# Substitutions in a minibinder against a MarR family regulator

The target is a MarR family transcriptional regulator from Methanosarcinaceae.

Target sequence: MKQERIKEAVTLQFELLHIFHKNFANVFHEATGGPYNLNKNQKRAIMIIGGKEEIIPSALGKCLDLQKGSLTSMIDALEKEELVYRRGDPGDRRKTLVSLTEKGKECRNELTSEIESAASEVLEKLDEEDIISYRESLKTMMKVLKKLEEKA

Starting binder sequence: MILFAILKTSVAYMEKNYIDELNDEEYYALQELSKLVKNHSDDPWDFMFQFAVDDKIKERIRVLLDFLKRHQ

Computed backbone of the complex, before any changes:
């Protein structure tokens, strides 16, 4: 029955998400981004700010699930490390925007580079047959998921 | 962004089919995963970092997985 097959697929999707987190989350935890002692919320902040190029503090706080006081302290700490800077919003001078410095962009690039390298090491544990199977499975998943974009 | 699409479709399925059958913990888990899906980013690293570094995300997934395994 189509409904039972959809339920089975969603159950497998939740299993896959859980397996991915279990095997790859440590790769993200161990990434340093350079000579900094960043906690996980600071790493998340670096990634979020860099991905959006600039962000208002309230939006960053929402992404991180942080109260205003904790958020302000975290931005202050990142600014002290010269990883971020604040500037006035051109559309509203009472608002600030947060962006990465060049040093912050380098930190973000190092984080992603460390993660890519460590993830490669996890996959190297697979023999050639398993790597081929993994690659082909990803291709099939992408093909199917791209059909959802076409039907939207 | 296979992982994002998987999370998005999984959350949508739970909201459509099971939202009224969830206990408080399961409902909260679904709501928290829904927030992650609604986070706007074109940078795949934003999603991956947000997903991976928060141990609470793993627990939210496990709660909903356990629900699906117990219920038809």
């Amino acid at each position: 029955m189509k409904q039972e097959r959809i339920k089975e697929a969603v159950t497998l999707q939740f299993e896959l998400l859980h397996i991915f987190h279990k095997n790859f989350a440590n790769v993200f935890h161990e990434a340093t981004g350079g000579p900094y002692n960043l906690n996980k919320n600071q790493k998340r902040a670096i990634m979020i700010i860099g991905g959006k190029e600039e962000i208002i503090p309230s939006a960053l706080g929402k992404c991180l699930d942080l109260q205003k006081g904790s958020l302000t302290s975290m931005i202050d700490a990142l600014e002290k490390e010269e990883l971020v800077y604040r500037r006035g919003d051109p559309g509203d001078r009472r608002k600030t925007l947060v962006s990465l410095t060049e040093k912050g962009k380098e930190c973000r690039n190092e984080l992603t580079s460390e993660i890519e390298s460590a993830a490669s090491e996890v996959l190297e544990k697979l023999d050639e047959e398993d790597i081929i199977s993994y690659r082909e499975s990803l291709k099939t998943m992408m093909k199917v998921l791209k059909k959802l974009e076409e039907k939207a | 962004m296979i992982l994002f699409a998987i999370l998005k479709t999984s959350v949508a399925y739970m909201e459509k089919n099971y939202i009224d059958e969830l206990n408080d913990e399961e409902y909260y888990a679904l709501q928290e995963l829904s927030k992650l899906v609604k986070n706007h980013s074109d940078d795949p690293w934003d999603f991956m970092f947000q997903f991976a570094v928060d141990d609470k995300i793993k627990e939210r997934i496990r709660v909903l997985l356990d629900f699906l395994k117990r219920h038809q």

All structures and binding effects described here are computed predictions, not experimental findings.

## L65A

The predicted effect of L65A on binding, judged against the starting design, is neutral. In binder helix 4, L65 lies against the target's F14 and E15, whereas the shorter alanine only grazes F14. The binder's L68 gains contact with target V10, and a few distant contacts drop away. The leucine's bulk appears dispensable, and the starting design remains the running best.

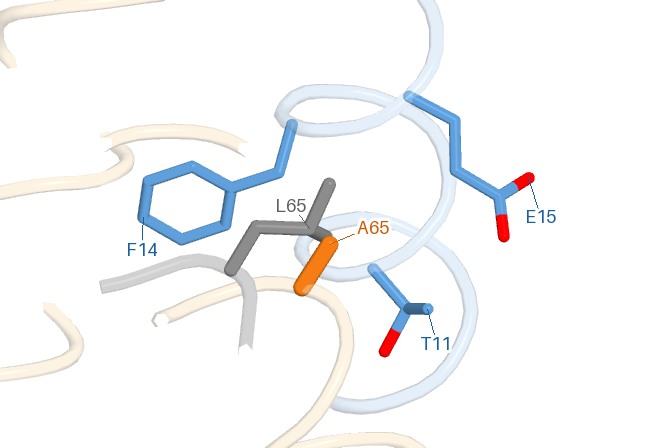
L65A is shown near target T11, F14 and E15, with the old side chain gray, the new one orange and target residues blue. In every panel, a dashed line is a polar contact in that particular model; a bond that most other predictions lack is treated as absent in the text.

## N39R+D46M+L64E

The N39R+D46M+L64E mutant's affinity is estimated to be lower than that of the running best. Loop position 39 hardly reaches target C63 with either side chain. In helix 3, M46 adds target M47 to the aspartate's contact with I48. In helix 4, E64 still meets target F14, but offers that ring a charge in place of leucine. This mismatch could be costly, though no substitution is isolated. None is kept.

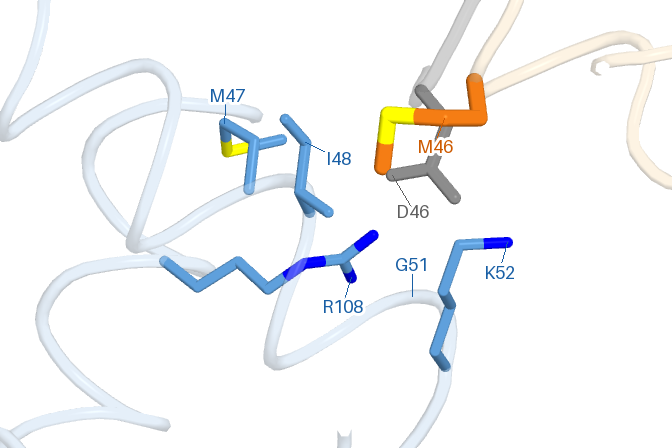
D46M is shown with target M47, I48, G51, K52 and R108.

## D55N

D55N against the running best is a tie in predicted binding. D55, in the loop between helices 3 and 4, hydrogen-bonds to target H29. The uncharged asparagine loses that bond and just brushes target H21, while the binder's A52 picks up target A25. The hydrogen bond seems to contribute little, and D55 stays.

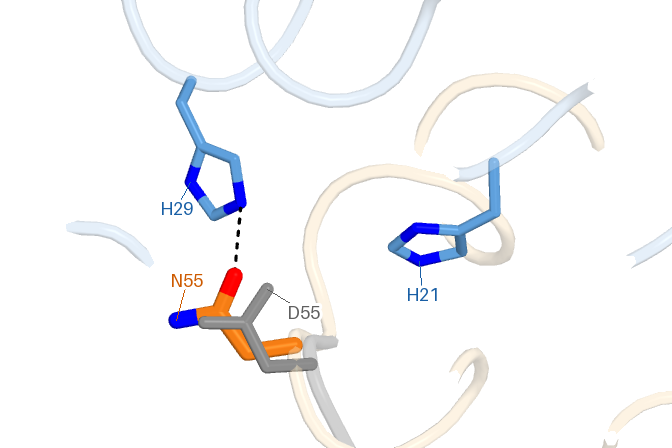
D55N is shown with target H21 and H29.

## M14F+M48S+D54L

Our model suggests that M14F+M48S+D54L severely hinders recognition of the target. Position 14 in helix 1 keeps its contact with the target's F14. In helix 3, the small, polar S48 retains target F28 but trades F20 for I115. Loop residue 54 exchanges a backbone hydrogen bond with target H21 for contacts with L17, F20 and H21.

The binder also shifts, losing the D43 salt bridge to target R108, the W45 contact with I115 and the F49 contact with F28. This wider disturbance may explain the loss, and the mutant is discarded.

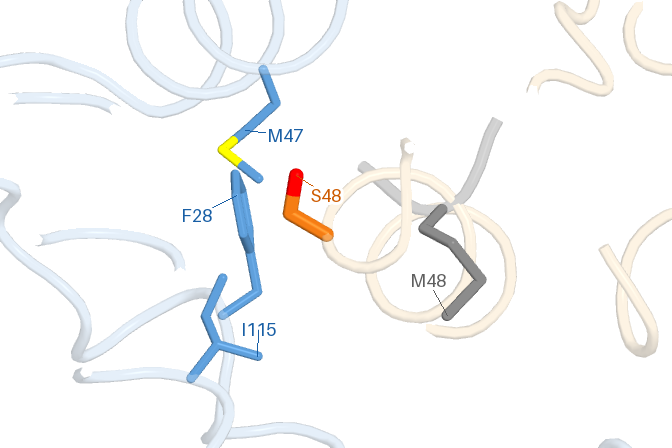
M48S is shown with target F28, M47 and I115, with the old binder laid onto the new pose.

## I2K+S10Q+L68I

For I2K+S10Q+L68I, the predicted binding verdict is strongly unfavorable. Before the change, I2 in helix 1 rests against target M142 and L145, S10 hydrogen-bonds to target Q13 beside F14, and L68 in helix 4 also touches F14. The mutant cannot be placed reliably, so its contacts are unknown. A charge on a hydrophobic patch and crowding at position 10 are both plausible causes. The running best is unchanged.

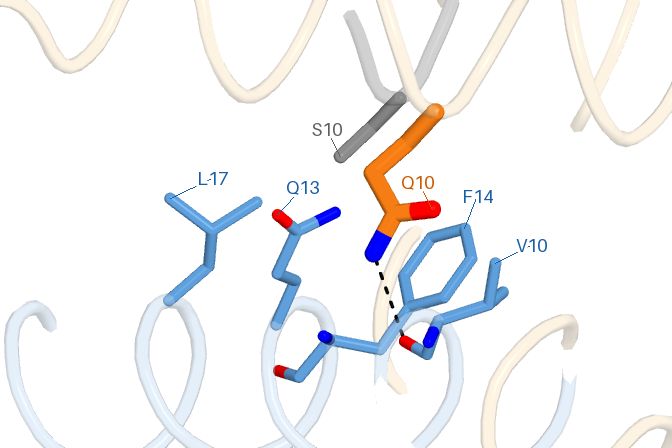
S10Q is shown with target V10, Q13, F14 and L17.

## S10T+M14F+L65F

Relative to the running best, S10T+M14F+L65F is predicted to reduce binding. Threonine preserves the hydrogen bond to target Q13, and all three new side chains still touch target F14. Elsewhere, the binder's L7 loses target L17, and its D54 and I57 lose H21. Extra bulk around F14 may push the helices out of place, but the substitutions cannot be judged separately, and none is retained.

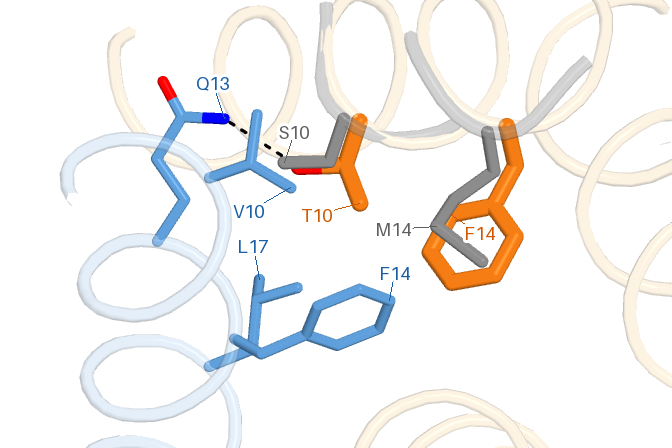
S10T and M14F are shown with target V10, Q13, F14 and L17.

## D46A+I61V+L65D

The estimated affinity of D46A+I61V+L65D is close to that of the running best. A46 touches target M47 as well as I48. In helix 4, the shorter V61 keeps target L17 and H18 but loses F14, while the new aspartate at 65 keeps F14 but leaves the similarly charged E15.

The binder's D54 and I57 again lose target H21, but its K35 gains a salt bridge to the target's own D65, and its Q50 a hydrogen bond to the backbone of target C63. Gains and losses may cancel, and the starting design stands.

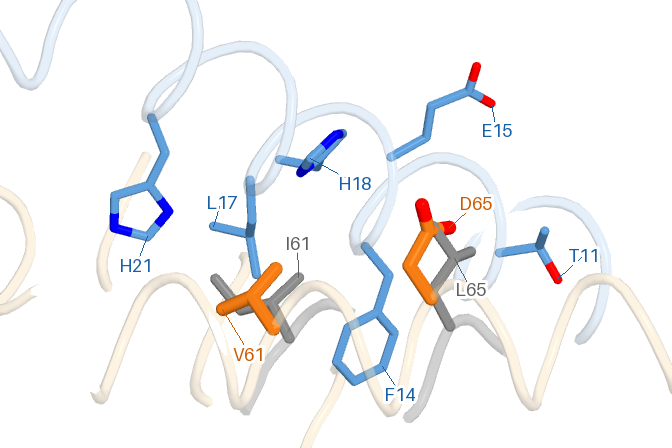
I61V and L65D are shown with target T11, F14, E15, L17, H18 and H21.

## A52M

Between A52M and the running best, the advantage in predicted binding goes to the mutant. In helix 3, A52 touches target F28 and hydrogen-bonds through the backbone to H21. Methionine keeps both interactions and extends to target F20, F24 and A25, while the binder's M48 and F51 give up F20.

A long, flexible, nonpolar side chain suits such an aromatic pocket, and probably fills space that alanine leaves empty. A52M becomes the running best and is present in the mutants that follow.

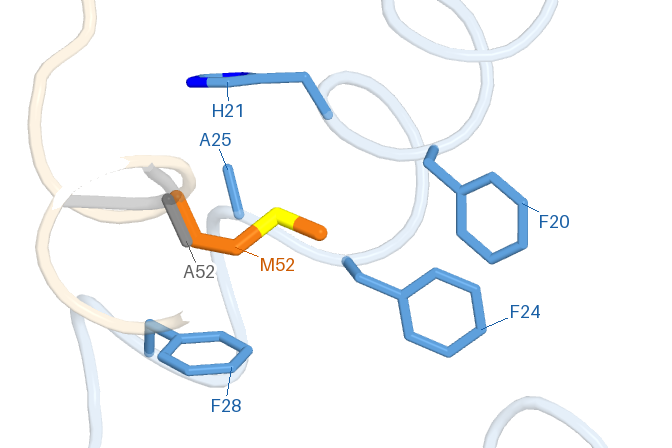
A52M is shown with target F20, H21, F24, A25 and F28.

## M48D

Our model suggests that M48D has little effect on recognition of the target. Methionine and aspartate both contact target F28, and small contact changes elsewhere run in both directions. Tolerance of a charge here suggests that position 48 is peripheral, at least with M52 occupying the pocket. M48 is retained.

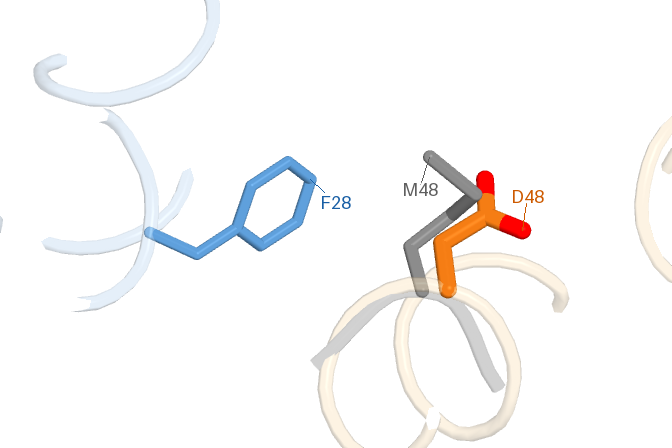
M48D is shown with target F28.

## S10F

The computed binding verdict on S10F is unfavorable. Phenylalanine still touches target F14 but has no hydroxyl to bond with Q13. Its helix 1 neighbors suffer too: T9 loses its own bond to target Q13, Y13 loses I6, and M14 loses F14. The ring seems too large for this close approach between helices, so serine stays.

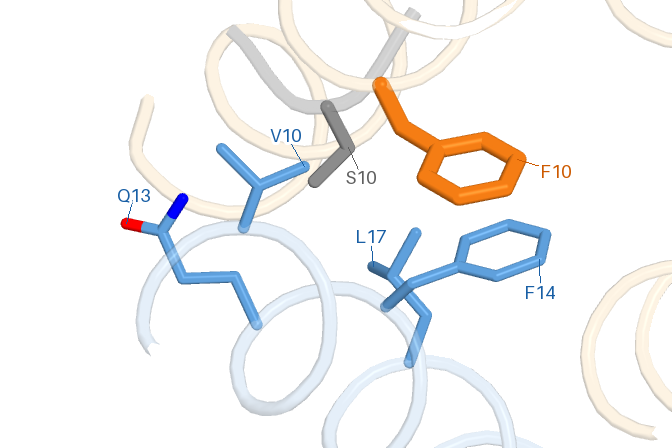
S10F is shown with target V10, Q13, F14 and L17.

## Y13E+M48F+V53F

The expected effect of Y13E+M48F+V53F is a reduction in binding from the running best. In helix 1, E13 keeps the tyrosine's contacts with target I6 and V10 but loses K7. F48 adds target F20 to F28. At the end of helix 3, F53 keeps target F28 and R44, gains H29 and K43, and loses K40.

Meanwhile the binder's W45 loses target F28, and its D46 loses I48. The new rings may crowd helix 3, or the tyrosine may be missed. The mutant is set aside.

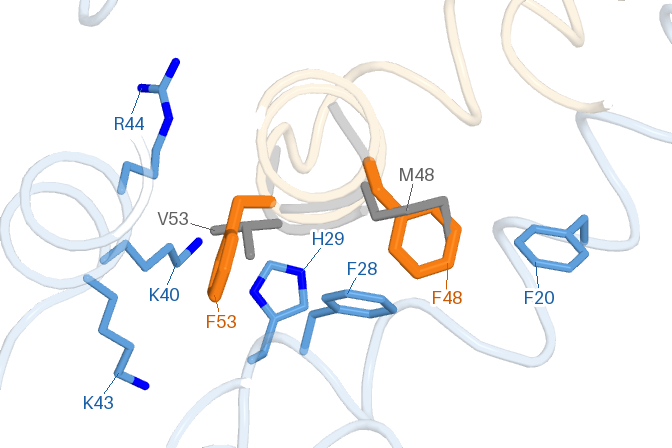
V53F and M48F are shown with target F20, F28, H29, K40, K43 and R44.

## L64V

The L64V mutant's affinity is estimated to be about that of the running best. Valine touches target F14 just as leucine does, and the other contacts hold. A smaller nonpolar side chain appears sufficient here, but with no gain to show, it is not adopted.

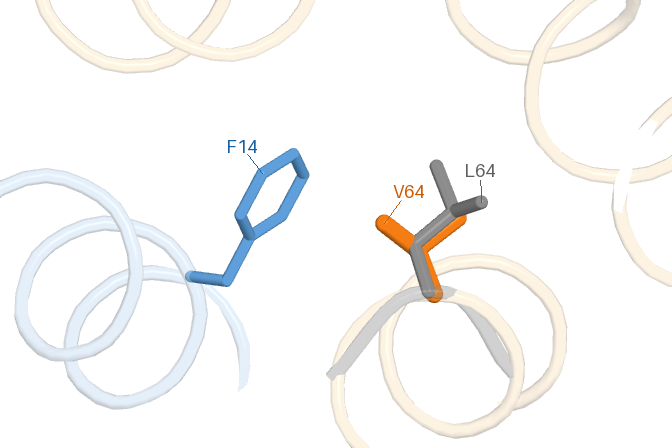
L64V is shown with target F14.

## I6R+D43Q+F51Y

Comparing I6R+D43Q+F51Y with the running best, predicted binding favors the running best by a wide margin. In helix 1, R6 gains a hydrogen bond to target Q13 but loses the isoleucine's contact with L17, and sets a charge beside M141. Loop residue Q43 keeps target G51 but forfeits the salt bridge to R108. In helix 3, Y51 still touches target L17 and H21, trading a backbone bond with H21 for a bond to the L17 backbone.

The new hydrogen bonds apparently cannot repay the lost hydrophobic contact and charge pairing, though each substitution's share is unknown. All are dropped.

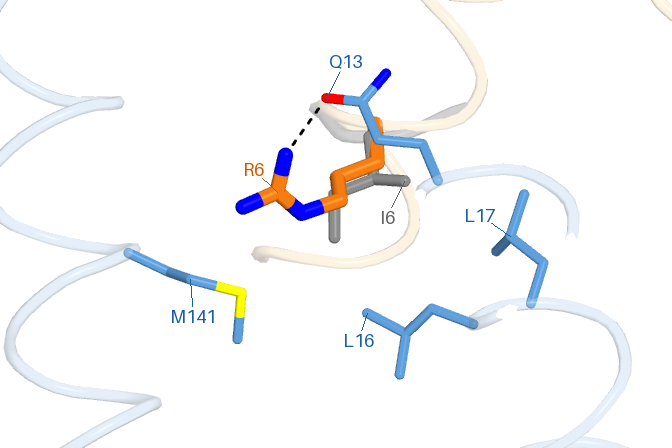
I6R is shown with target Q13, L16, L17 and M141.

## K58L

Our model suggests that K58L leaves recognition of the target essentially unchanged. In helix 4, K58 lies along target H18 and H21. Leucine keeps both and adds K22. The lysine probably contributes through its hydrocarbon stem, which leucine can mimic. K58 remains.

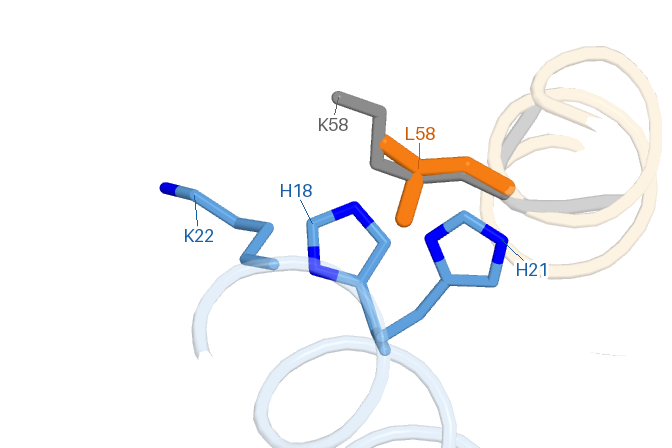
K58L is shown with target H18, H21 and K22.

## Y18W

For Y18W, the predicted binding verdict is neutral. Tyrosine in helix 1 only skims target K7, and tryptophan does no more. A larger ring seems to offer little at the edge of the interface, so the running best keeps Y18.

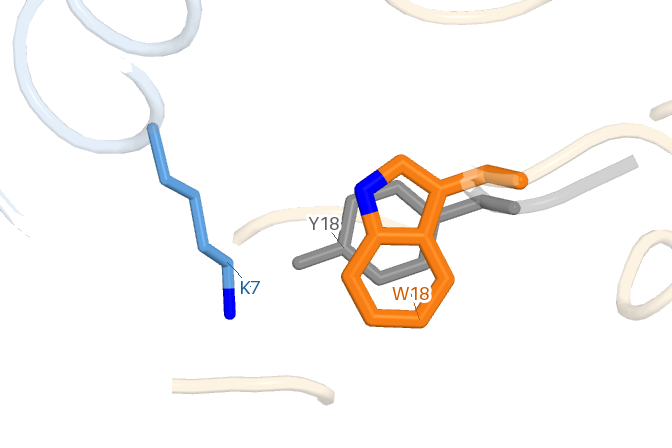
Y18W is shown with target K7.

## F51I+L65N+Q72E

Judged against the running best, F51I+L65N+Q72E is predicted to weaken binding. Isoleucine loses the F51 contact with target L17 and the backbone bond to H21, which it now scarcely reaches. N65 still meets target F14 and E15, and the terminal residue 72 stays marginal. The binder's D54 and I57 also lose target H21, and its K58 loses H18.

Because position 65 tolerates alanine, removal of the F51 ring is the likelier cause, though it is not tested alone. The mutant is not kept.

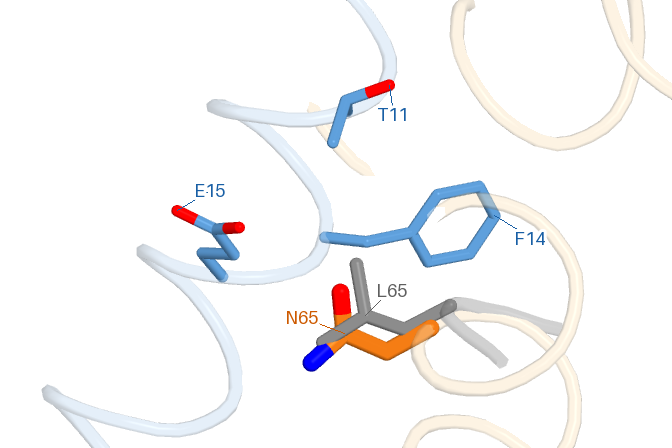
L65N is shown with target T11, F14 and E15.

## M14R+D55P+K58F

The estimated affinity of M14R+D55P+K58F is far below that of the running best. Arginine largely gives up the methionine's contact with target F14. P55 loses the hydrogen bond to target H29, while F58 touches H18, H21 and K22, as leucine does there. The binder's D54 and I57 lose target H21.

Since D55N sheds the H29 bond at no clear cost, better explanations may be the charge near F14 or a loop distorted by proline. None of these substitutions is carried forward.

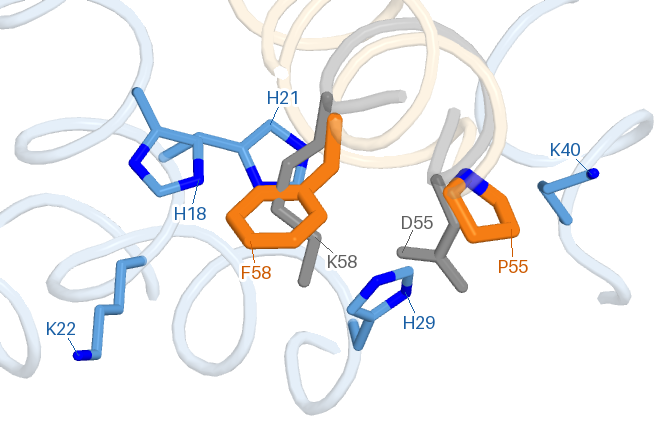
K58F and D55P are shown with target H18, H21, K22, H29 and K40.

## S10L

S10L against the running best gives the advantage in predicted binding to the running best. Leucine reaches target V10, Q13, F14 and L17, a broader footprint than serine's. Yet both S10 and T9 lose their hydrogen bonds to Q13, and the binder's Y13 loses target K7. As with phenylalanine, nonpolar bulk seems a poor exchange for a close polar fit, and S10 stays.

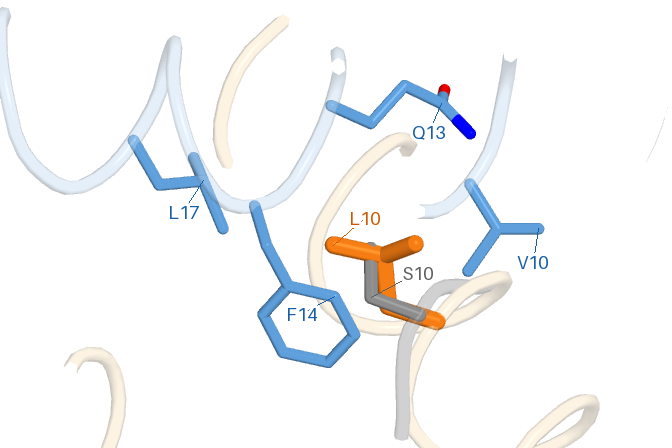
S10L is shown with target V10, Q13, F14 and L17.

## V53L+R62K+L64M

Our model suggests that V53L+R62K+L64M enhances recognition of the target. L53 keeps the valine's contacts with target F28, K40 and R44 and adds H29 and K43. Unlike phenylalanine, it extends its reach without surrendering K40, perhaps by lying along the hydrocarbon stems of these basic residues.

In helix 4, R62 hardly touches target H18 and K62 has no lasting contact, while M64 meets target F14 as leucine does. The contacts point to V53L, but it is not isolated, and all three substitutions enter the running best.

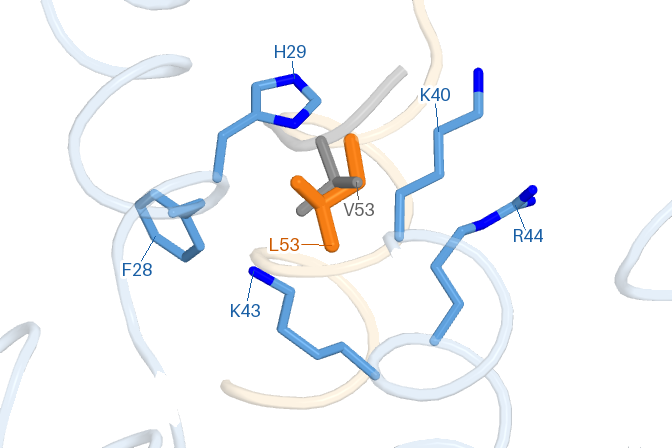
V53L is shown with target F28, H29, K40, K43 and R44.

## The final design

The best design overall is A52M+V53L+R62K+L64M. It is predicted to bind far better than the starting design, and its interface is modelled with confidence.

Final binder sequence: MILFAILKTSVAYMEKNYIDELNDEEYYALQELSKLVKNHSDDPWDFMFQFMLDDKIKERIKVMLDFLKRHQ

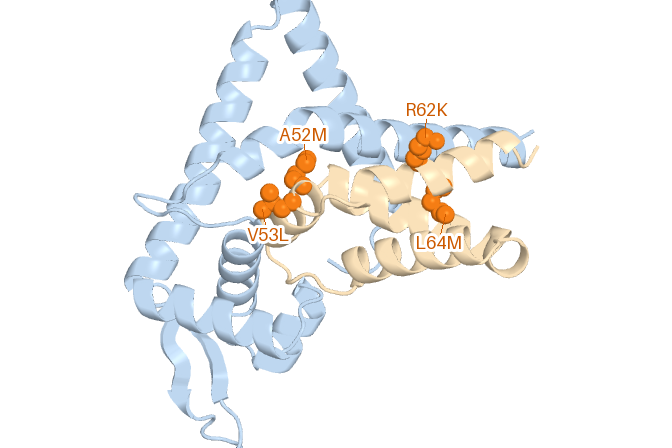
The whole final complex is shown with the target pale blue, the binder pale orange and the side chains that differ from the start as orange spheres.

## What the predictions favor

The predictions favor flexible, nonpolar side chains at the end of binder helix 3. The clearest case is M52, in the pocket formed by target F20, F24, A25 and F28, with L53 beside it a likely contributor. The binder's aromatic W45 and F49 cover target F28 and I115, and F51 lies against L17 and H21. The D43 salt bridge to target R108 and the backbone bonds to H21 accompany this core, although their individual worth is unresolved.

In helix 1, the predictions favor a small, polar S10, which joins T9 in hydrogen-bonding to target Q13. Every mutant with a larger residue at 10 fares worse, even with threonine, though only leucine and phenylalanine are tested alone. Nonpolar I2, I6 and M14 face target M142 and L145, L17 and M141, and F14, respectively. Positive charges at these positions occur only in combinations with much weaker predicted binding, so they are best avoided, as is added aromatic bulk around target F14.

Helix 4 covers target F14 with I61, M64, L65 and L68, but is more forgiving. Positions 58, 64 and 65, like 18, 48 and 55 elsewhere, each accept a single substitution with little predicted effect. Overall, the predictions reward filling the aromatic pocket while preserving the polar fit at target Q13, and additional contacts alone do not guarantee a gain.